Reshaping a minibinder for a DUF4760 domain-containing protein

The target is a DUF4760 domain-containing protein from unclassified Leptolyngbyaceae.

Target sequence: MTLQDLANTSQIAQAVLVVVSLGFIWYQLREGVRLAKSENARSLAEQAGAFNSLLIQNADLAELWYSYGRKLEQDGEIARLRYREMLVQWLIFHEYIYYQWKQKLLDDEIYRSWLADLEDVVQKHNLEVFSSGIQNVFCGDFGRHLSQLRAKVRRNAA

Starting binder sequence: SYTYDRLVEIIESGSDDVADRVKSIAESLDDDQLRELYDTAKADGDSPAAHAIARAAKIELLKRRQ

Modelled complex:
Amino acid sequence: MTLQDLANTSQIAQAVLVVVSLGFIWYQLREGVRLAKSENARSLAEQAGAFNSLLIQNADLAELWYSYGRKLEQDGEIARLRYREMLVQWLIFHEYIYYQWKQKLLDDEIYRSWLADLEDVVQKHNLEVFSSGIQNVFCGDFGRHLSQLRAKVRRNAA
Amino acid sequence: SYTYDRLVEIIESGSDDVADRVKSIAESLDDDQLRELYDTAKADGDSPAAHAIARAAKIELLKRRQ
Repeated sequence: MTLQDLANTSQIAQAVLVVVSLGFIWYQLREGVRLAKSENARSLAEQAGAFNSLLIQNADLAELWYSYGRKLEQDGEIARLRYREMLVQWLIFHEYIYYQWKQKLLDDEIYRSWLADLEDVVQKHNLEVFSSGIQNVFCGDFGRHLSQLRAKVRRNAA
Repeated sequence: SYTYDRLVEIIESGSDDVADRVKSIAESLDDDQLRELYDTAKADGDSPAAHAIARAAKIELLKRRQ
């Protein structure tokens, strides 16, 4: 075996090891992203499930929510406060979804399903409960997103 | 559907564990059963029980897709 044969074999082995190592690094990164998306889906299911459980366990809150804020003047000030806080909490959940999707941590299919729920909220619920305007509660990109959805829903209803 | 009617009875029972039972039942169903449950709940209308069942089915289906 010549010195050159040993050097050439070593260079080939080094090149193979580099390629294998890059493949493993890429695989590890893809698995890390996949795991992060799976945990995000679990977190979203837990948050939405907790809201659903709140409504299941509390018939008076369920009535407030599924009346879409259409009876608040009849229900009194405490009921108005409870409805507003439920709506804020659910919109904060949607703000979180919006941010996760923009960060590419949520698949488009899953996002579109939750977007349909947000459009339903905008269509049916009483957003006038925010006396200073919804933009003052949700500033920035999500606030503009909500405003665009409200305009879209109103055009489709016309 | 038997599963939908069972879940309505559970929800209307008002027991302390009803939310956990609804979640457990939804977790036990396969995807076809969940879709049927969702469609049944949406067709039944605007009751709080129908909404809760529809949401539970949707949550589970979306969780499984990721």

Every structure and every effect on binding described here is a computer prediction, not a measurement.

1. Problem: Do I11M, D16E and K58Y together push predicted affinity up or down? Solution: Neither, it seems, so the starting sequence remains the working design. Binder Met11 reaches target Ile56, and binder Tyr58 hydrogen-bonds to target Ser113. Binder Arg55 trades hydrogen bonds to target Asn52 and Tyr66 for a salt bridge with Asp117, so gains and losses may cancel.

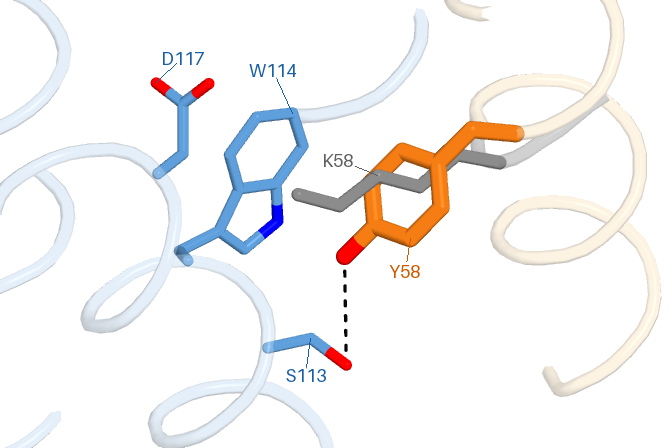
K58Y, with the old side chain gray, the new one orange, and target Ser113, Trp114 and Asp117 blue. Only one of the repeated predictions is pictured each time, with dashes for its possible hydrogen bonds; a bond that most other predictions lack is treated as absent in the text.

2. Problem: True or false: with R55I, the binder is predicted to bind less well than the working design. Solution: True, by a wide margin. Arg55, on binder helix 4, hydrogen-bonds to target Asn52 and Tyr66, which isoleucine's side chain cannot do. The variant cannot be placed reliably on the target, suggesting that this position needs reach and a polar tip.

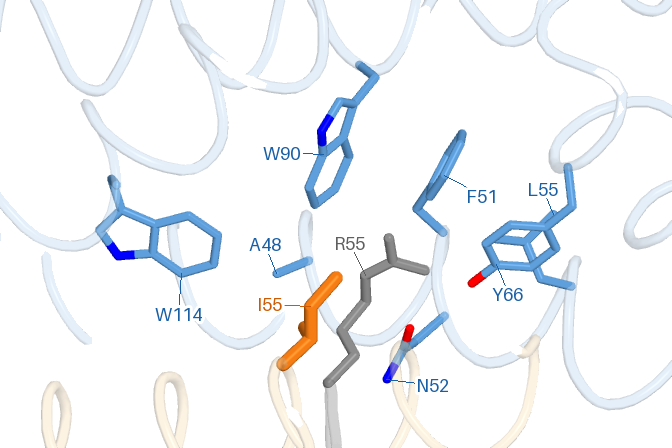
R55I beside target Asn52, Tyr66, Trp90 and Trp114.

3. Problem: Is the A19Q, H51F, I59A variant predicted to be affinity-enhancing, affinity-reducing or neutral? Solution: Strongly affinity-reducing. In the working design, binder Ala19 lies against target Ser53 and Gln57, binder His51 against target Tyr66, and binder Ile59 against target Ala45 and Ala48. With all these changed, no dependable binding arrangement emerges, and no single replacement can be blamed.

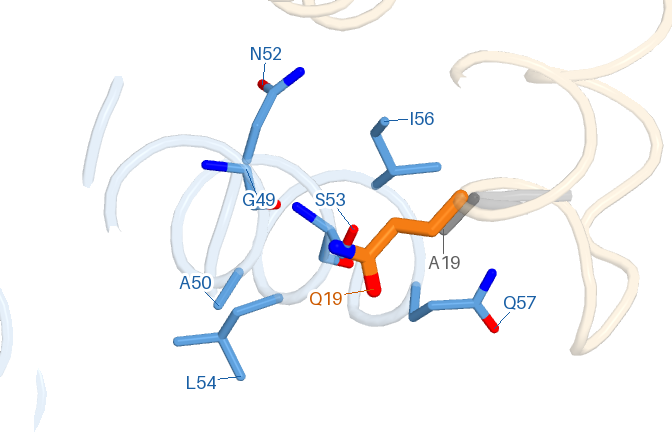
A19Q, laid onto the earlier design's pose, near target Ser53, Ile56 and Gln57.

4. Problem: Could you help me understand how Q66W affects recognition of the target? Solution: Predicted recognition suffers. Gln66, the binder's last residue, rests on target Ala41 and Ile110. A bulky ring may be hard to accommodate there, but the variant's placement is too uncertain to tell.

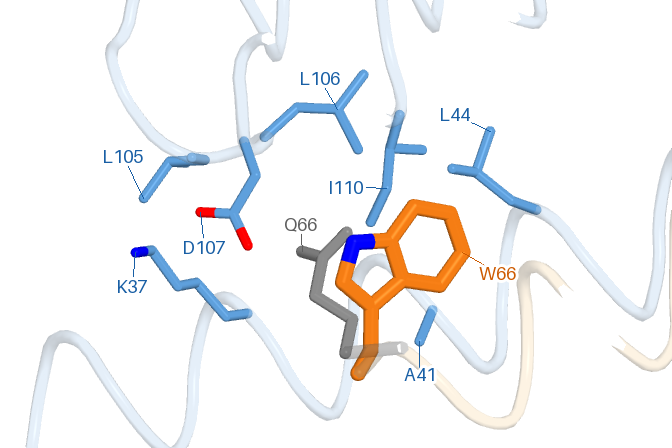
Q66W near target Lys37, Ala41 and Ile110.

5. Problem: In your opinion, does R65A move predicted affinity up or down? Solution: Far up, and this variant becomes the working design. Arg65, in the binder's tail, forms a salt bridge with target Glu109, whereas alanine only grazes target Ala41 and Ile110. However, binder Arg55 now meets target Trp90, and binder Ile59 gains target Gly49 and Trp114. Removing the long side chain may let helix 4 settle more snugly.

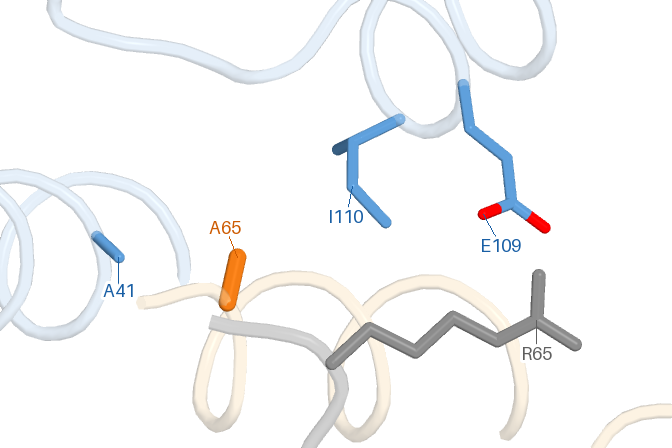
R65A with target Ala41, Glu109 and Ile110.

6. Problem: True or false: with R35I and L62K, predicted binding is at least as good as the working design's. Solution: False; it is far weaker, with no trustworthy bound structure. Arg35, on binder helix 3, ordinarily pairs with target Glu109, while binder Leu62 nestles among target Leu44, Phe93, Ile97 and Trp114. A charge in that oily pocket is probably costly, though this variant does not separate the replacements.

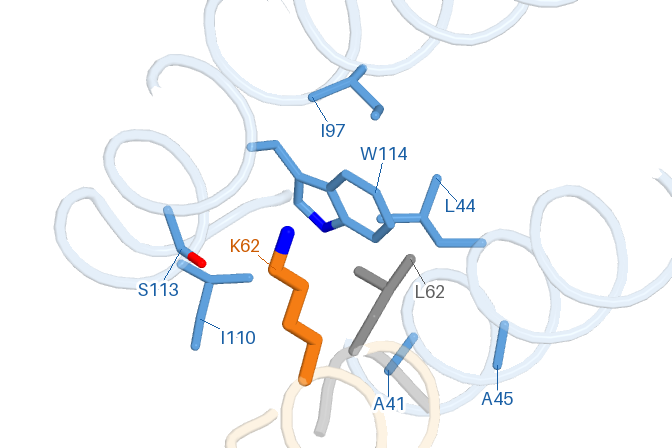
L62K among target Leu44, Ile97 and Trp114.

7. Problem: How would you classify A52L with R55K and K58Q: affinity-enhancing, affinity-reducing or neutral? Solution: Affinity-enhancing in the prediction, and all three are carried forward. Binder Leu52 extends beyond target Ile56 to Leu55 and Tyr66, covering more hydrophobic surface than alanine. Binder Lys55 gives up arginine's hydrogen bonds but lies along target Trp114 and pairs with Asp117. Binder Gln58 keeps a hydrogen bond to the backbone of target Ser113 and also bonds to its side chain. Any of these could contribute.

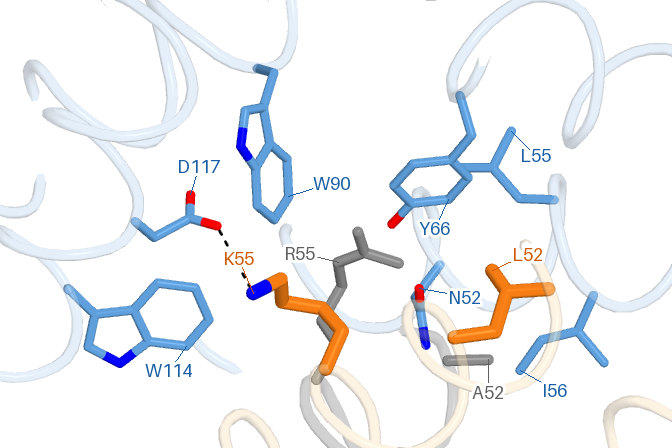
R55K and A52L with target Leu55, Ile56, Tyr66, Trp114 and Asp117.

8. Problem: What do S15P and K63A do to recognition of the target? Solution: Predicted recognition improves, and both join the working design. In a binder loop, Pro15 loses serine's backbone hydrogen bond with target Gln57. On binder helix 4, Ala63 only brushes target Ala45, where lysine sits more firmly. These thinner contacts do not explain the gain.

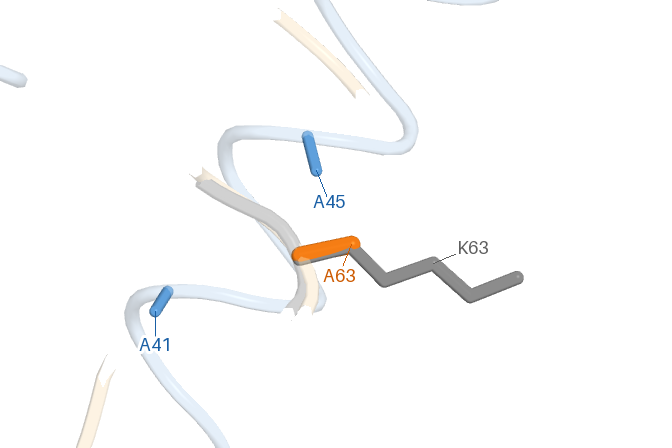
K63A opposite target Ala41 and Ala45.

9. Problem: Would you expect L62W with A63Y to raise or lower affinity? Solution: Neither, by the prediction, so the working design stands. Binder Trp62 occupies leucine's pocket and hydrogen-bonds to target Gln100, while binder Tyr63 covers target Arg42, Ala45 and Glu46. Yet binder Lys55 leaves target Trp114 and binder Ile59 leaves target Ala45, perhaps offsetting what the rings add.

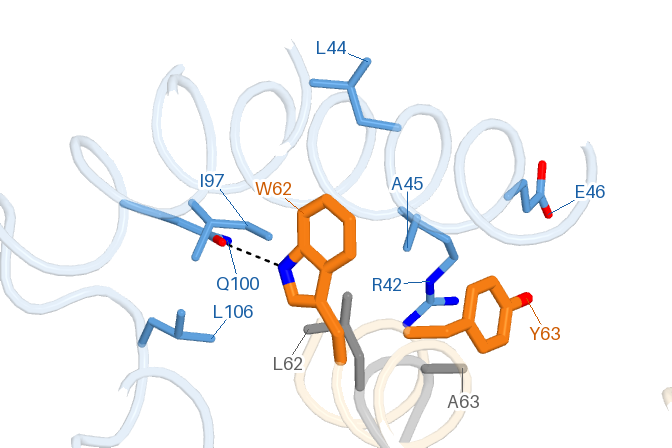
L62W and A63Y with target Arg42, Ala45, Ile97 and Gln100.

10. Problem: True or false: with L52A, predicted binding no longer matches the working design's. Solution: True, it is weaker. Binder Ala52 keeps the backbone hydrogen bond with target Asn52 and still touches Ile56, but falls short of Leu55 and Tyr66. This reversal isolates part of variant 7 and suggests that leucine's hydrophobic reach matters.

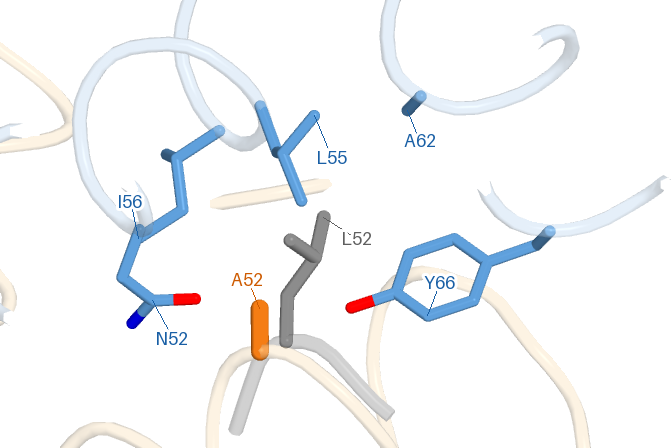
L52A beside target Asn52, Leu55, Ile56 and Tyr66.

11. Problem: Does V18I with H51V enhance, reduce or preserve predicted affinity? Solution: It reduces it greatly. On binder helix 2, Ile18 keeps target Ile56 but loses Gln57. Binder Val51 keeps target Tyr66 but lacks histidine's hydrogen bond to Tyr68. Neighbouring binder Leu52 also loses its hold on target Asn52 and Leu55, so the new branched side chains may unsettle the whole patch.

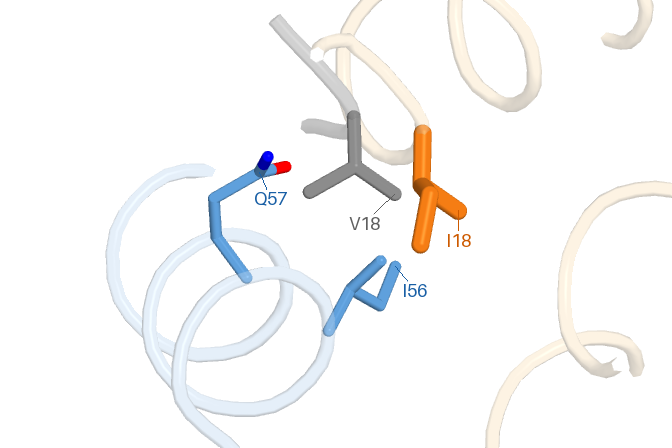
V18I next to target Ile56 and Gln57.

12. Problem: Can you work out the effect of V22Q on recognition? Solution: Predicted recognition suffers badly. Val22, on binder helix 2, presses against target Ile56, which glutamine scarcely touches. Binder Asp16 and Ala19 also lose backbone hydrogen bonds with target Gln57. A longer, polar side chain seems a poor partner for this hydrophobic spot.

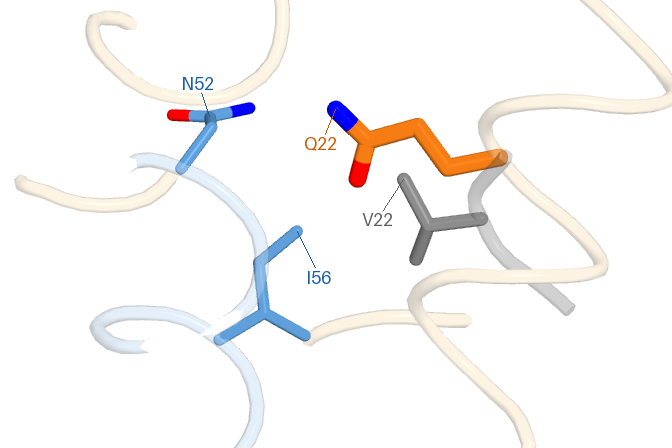
V22Q with target Asn52 and Ile56.

13. Problem: Does P48A send predicted affinity up or down? Solution: Neither direction, apparently, and proline stays. Pro48, early in binder helix 4, only skims target Ala62, Glu63 and Tyr66, and alanine skims just Tyr66. There is probably little contact to lose.

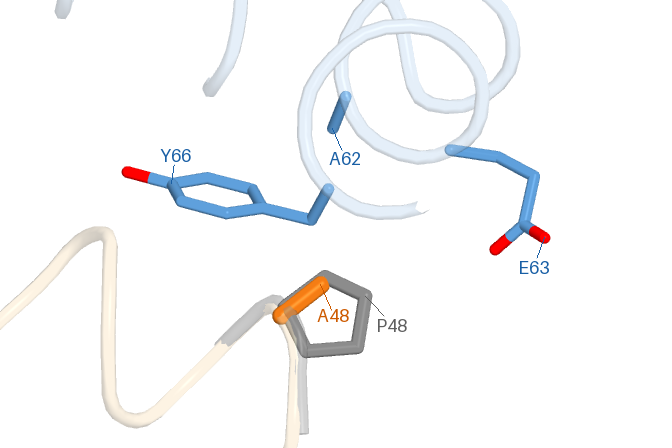
P48A near target Ala62, Glu63 and Tyr66.

14. Problem: True or false: V22Y with Q58K leaves predicted binding weaker than the working design's. Solution: True, much weaker. Binder Tyr22 still meets target Ile56, but binder Ala19 loses its packing against target Ser53 and Ile56, perhaps displaced by the ring. Binder Lys58 bonds to the side chain of target Ser113 but no longer its backbone, and both it and binder Ile59 lose target Trp114. Either replacement could be responsible.

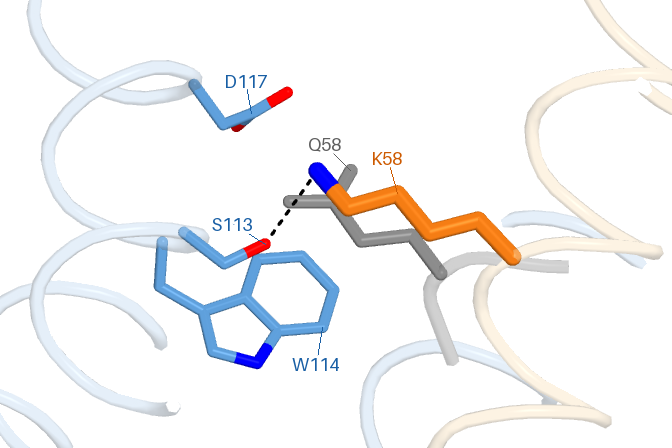
Q58K beside target Ser113, Trp114 and Asp117.

15. Problem: Would you class R35I alone as affinity-enhancing, affinity-reducing or neutral? Solution: Neutral, as computed, and it is not kept. In the present binder, neither Arg35 nor Ile35 makes lasting contact with the target. That points to L62K as the trouble in variant 6, although the working design has changed since then.

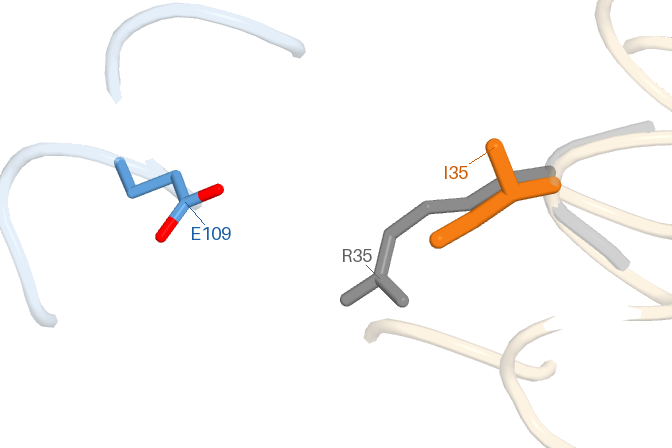
R35I with target Glu109.

16. Problem: How do I59M and A65I affect recognition of the target? Solution: Predicted recognition suffers severely. Binder Met59 retains target Ala48, Gly49 and Trp114 but loses Ala45 and Asn52. Binder Ile65 touches target Ile110 less than alanine does, and binder Lys55 slips off target Trp90 and Trp114. Flexible methionine may fit poorly, or the bulkier tail may lift the helix.

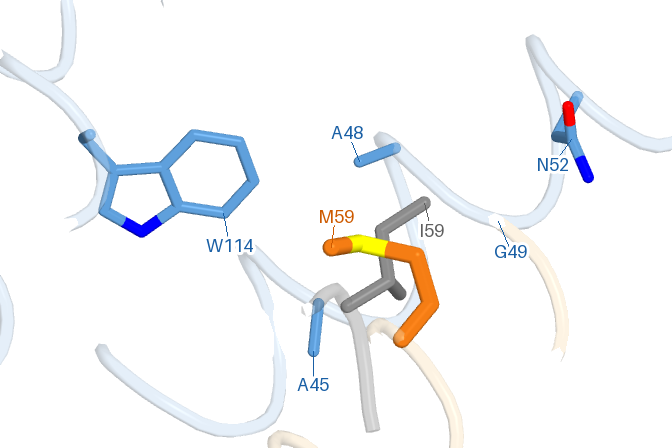
I59M facing target Ala45, Ala48, Gly49, Asn52 and Trp114.

17. Problem: Which way do V18L, P48K and L62F push predicted affinity? Solution: Far down. Binder Leu18 keeps target Ile56, binder Lys48 gains a salt bridge with target Glu63, and binder Phe62 exchanges target Phe93 for Ala41 and Ile110. These plausible contacts leave the drop unexplained, and size alone is unconvincing because variant 9 tolerates tryptophan at binder position 62.

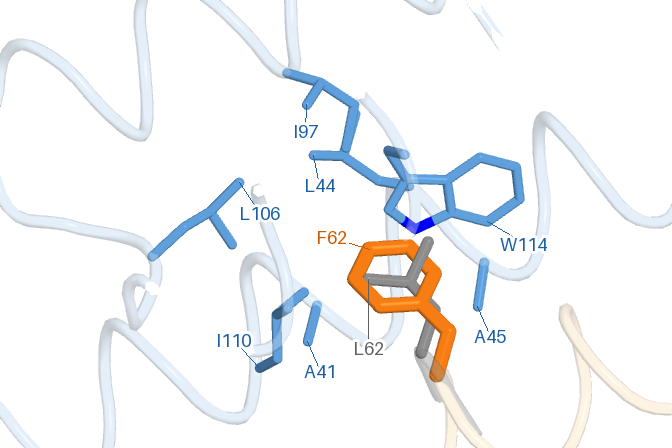
L62F among target Ala41, Leu44, Ile97, Ile110 and Trp114.

18. Problem: True or false: with P15T, A19S and L62Y, the binder is predicted to hold the target as well as the working design does. Solution: False; it holds less well. Binder Thr15 and Ser19 add hydrogen bonds with target Gln57, and binder Tyr62 bonds to target Gln100 while losing Phe93. The new bonds may not repay the cost of removing hydroxyl groups from water, though the individual effects are unknown.

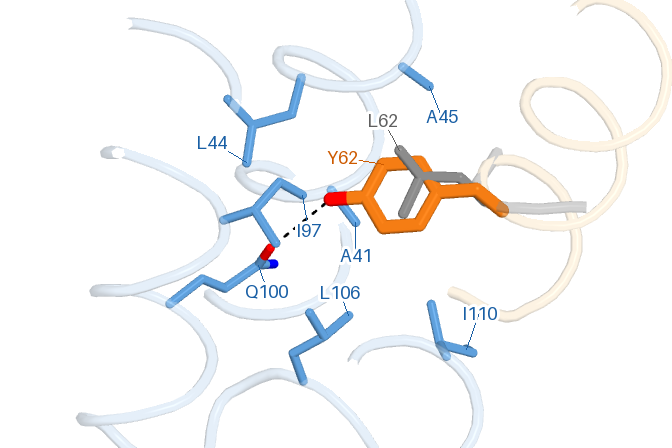
L62Y with target Leu44, Ile97, Gln100 and Leu106.

19. Problem: Is the V18A, H51K, Q66N variant affinity-enhancing, affinity-reducing or neutral? Solution: Neutral in the prediction, leaving the working design unchanged. Binder Ala18 trades valine's packing for a backbone hydrogen bond with target Gln57. Binder Lys51 stays on target Tyr66 without bonding to Tyr68, suggesting that bond is dispensable. Binder Asn66, like glutamine, makes only glancing contact around target Arg34.

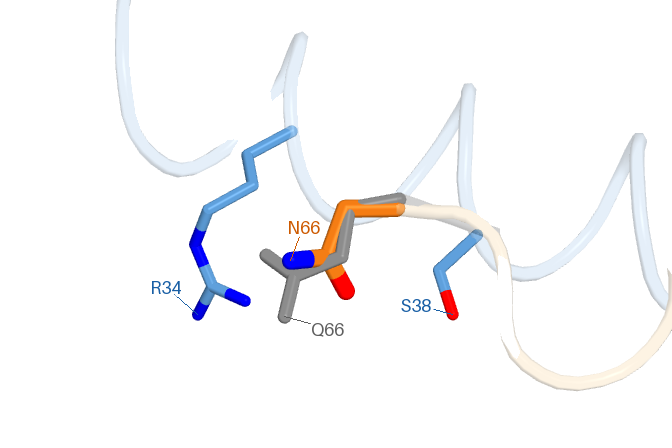
Q66N near target Arg34 and Ser38.

The best design overall is variant 8, which carries S15P, A52L, R55K, K58Q, K63A and R65A. It is predicted to bind far better than the starting design, and its interface is modelled with confidence.

Final binder sequence: SYTYDRLVEIIESGPDDVADRVKSIAESLDDDQLRELYDTAKADGDSPAAHLIAKAAQIELLARAQ

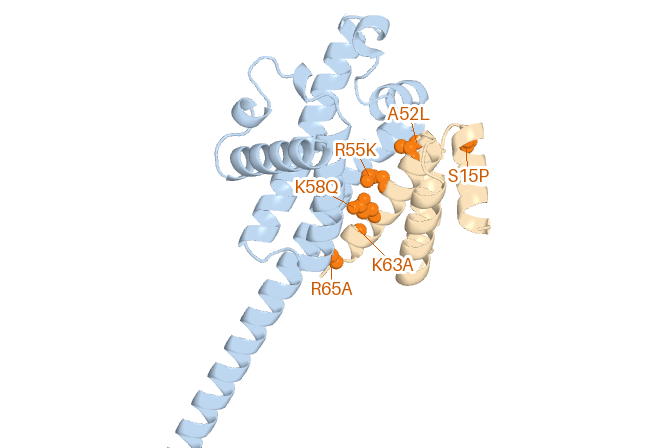
The final complex, with the target pale blue, the binder pale orange, and side chains that differ from the start as orange spheres.

The predictions favor a binder whose helix 4 carries most of the interface. They favor leucine at binder position 52 against target Leu55, Ile56 and Tyr66, isoleucine at 59 over target Ala45, Ala48 and Gly49, and leucine at 62 in the target pocket of Leu44, Phe93, Ile97 and Trp114. Between these, binder Lys55 offers a long, positive side chain to target Asp117, and binder Gln58 offers hydrogen bonds to target Ser113, although neither replacement is tested alone.

On binder helix 2, the predictions favor compact residues, notably Ala19 and Val22, around target Ile56 and Gln57. In the tail they strongly favor alanine over arginine at 65, and they favor binder Pro15 and Ala63 as a pair.

They argue against isoleucine at binder position 55, glutamine at 22, tryptophan at 66 and, probably, a charge at 62. Extra salt bridges and hydrogen bonds do not by themselves ensure better predicted binding, so preserving the hydrophobic fit appears to be the safer priority.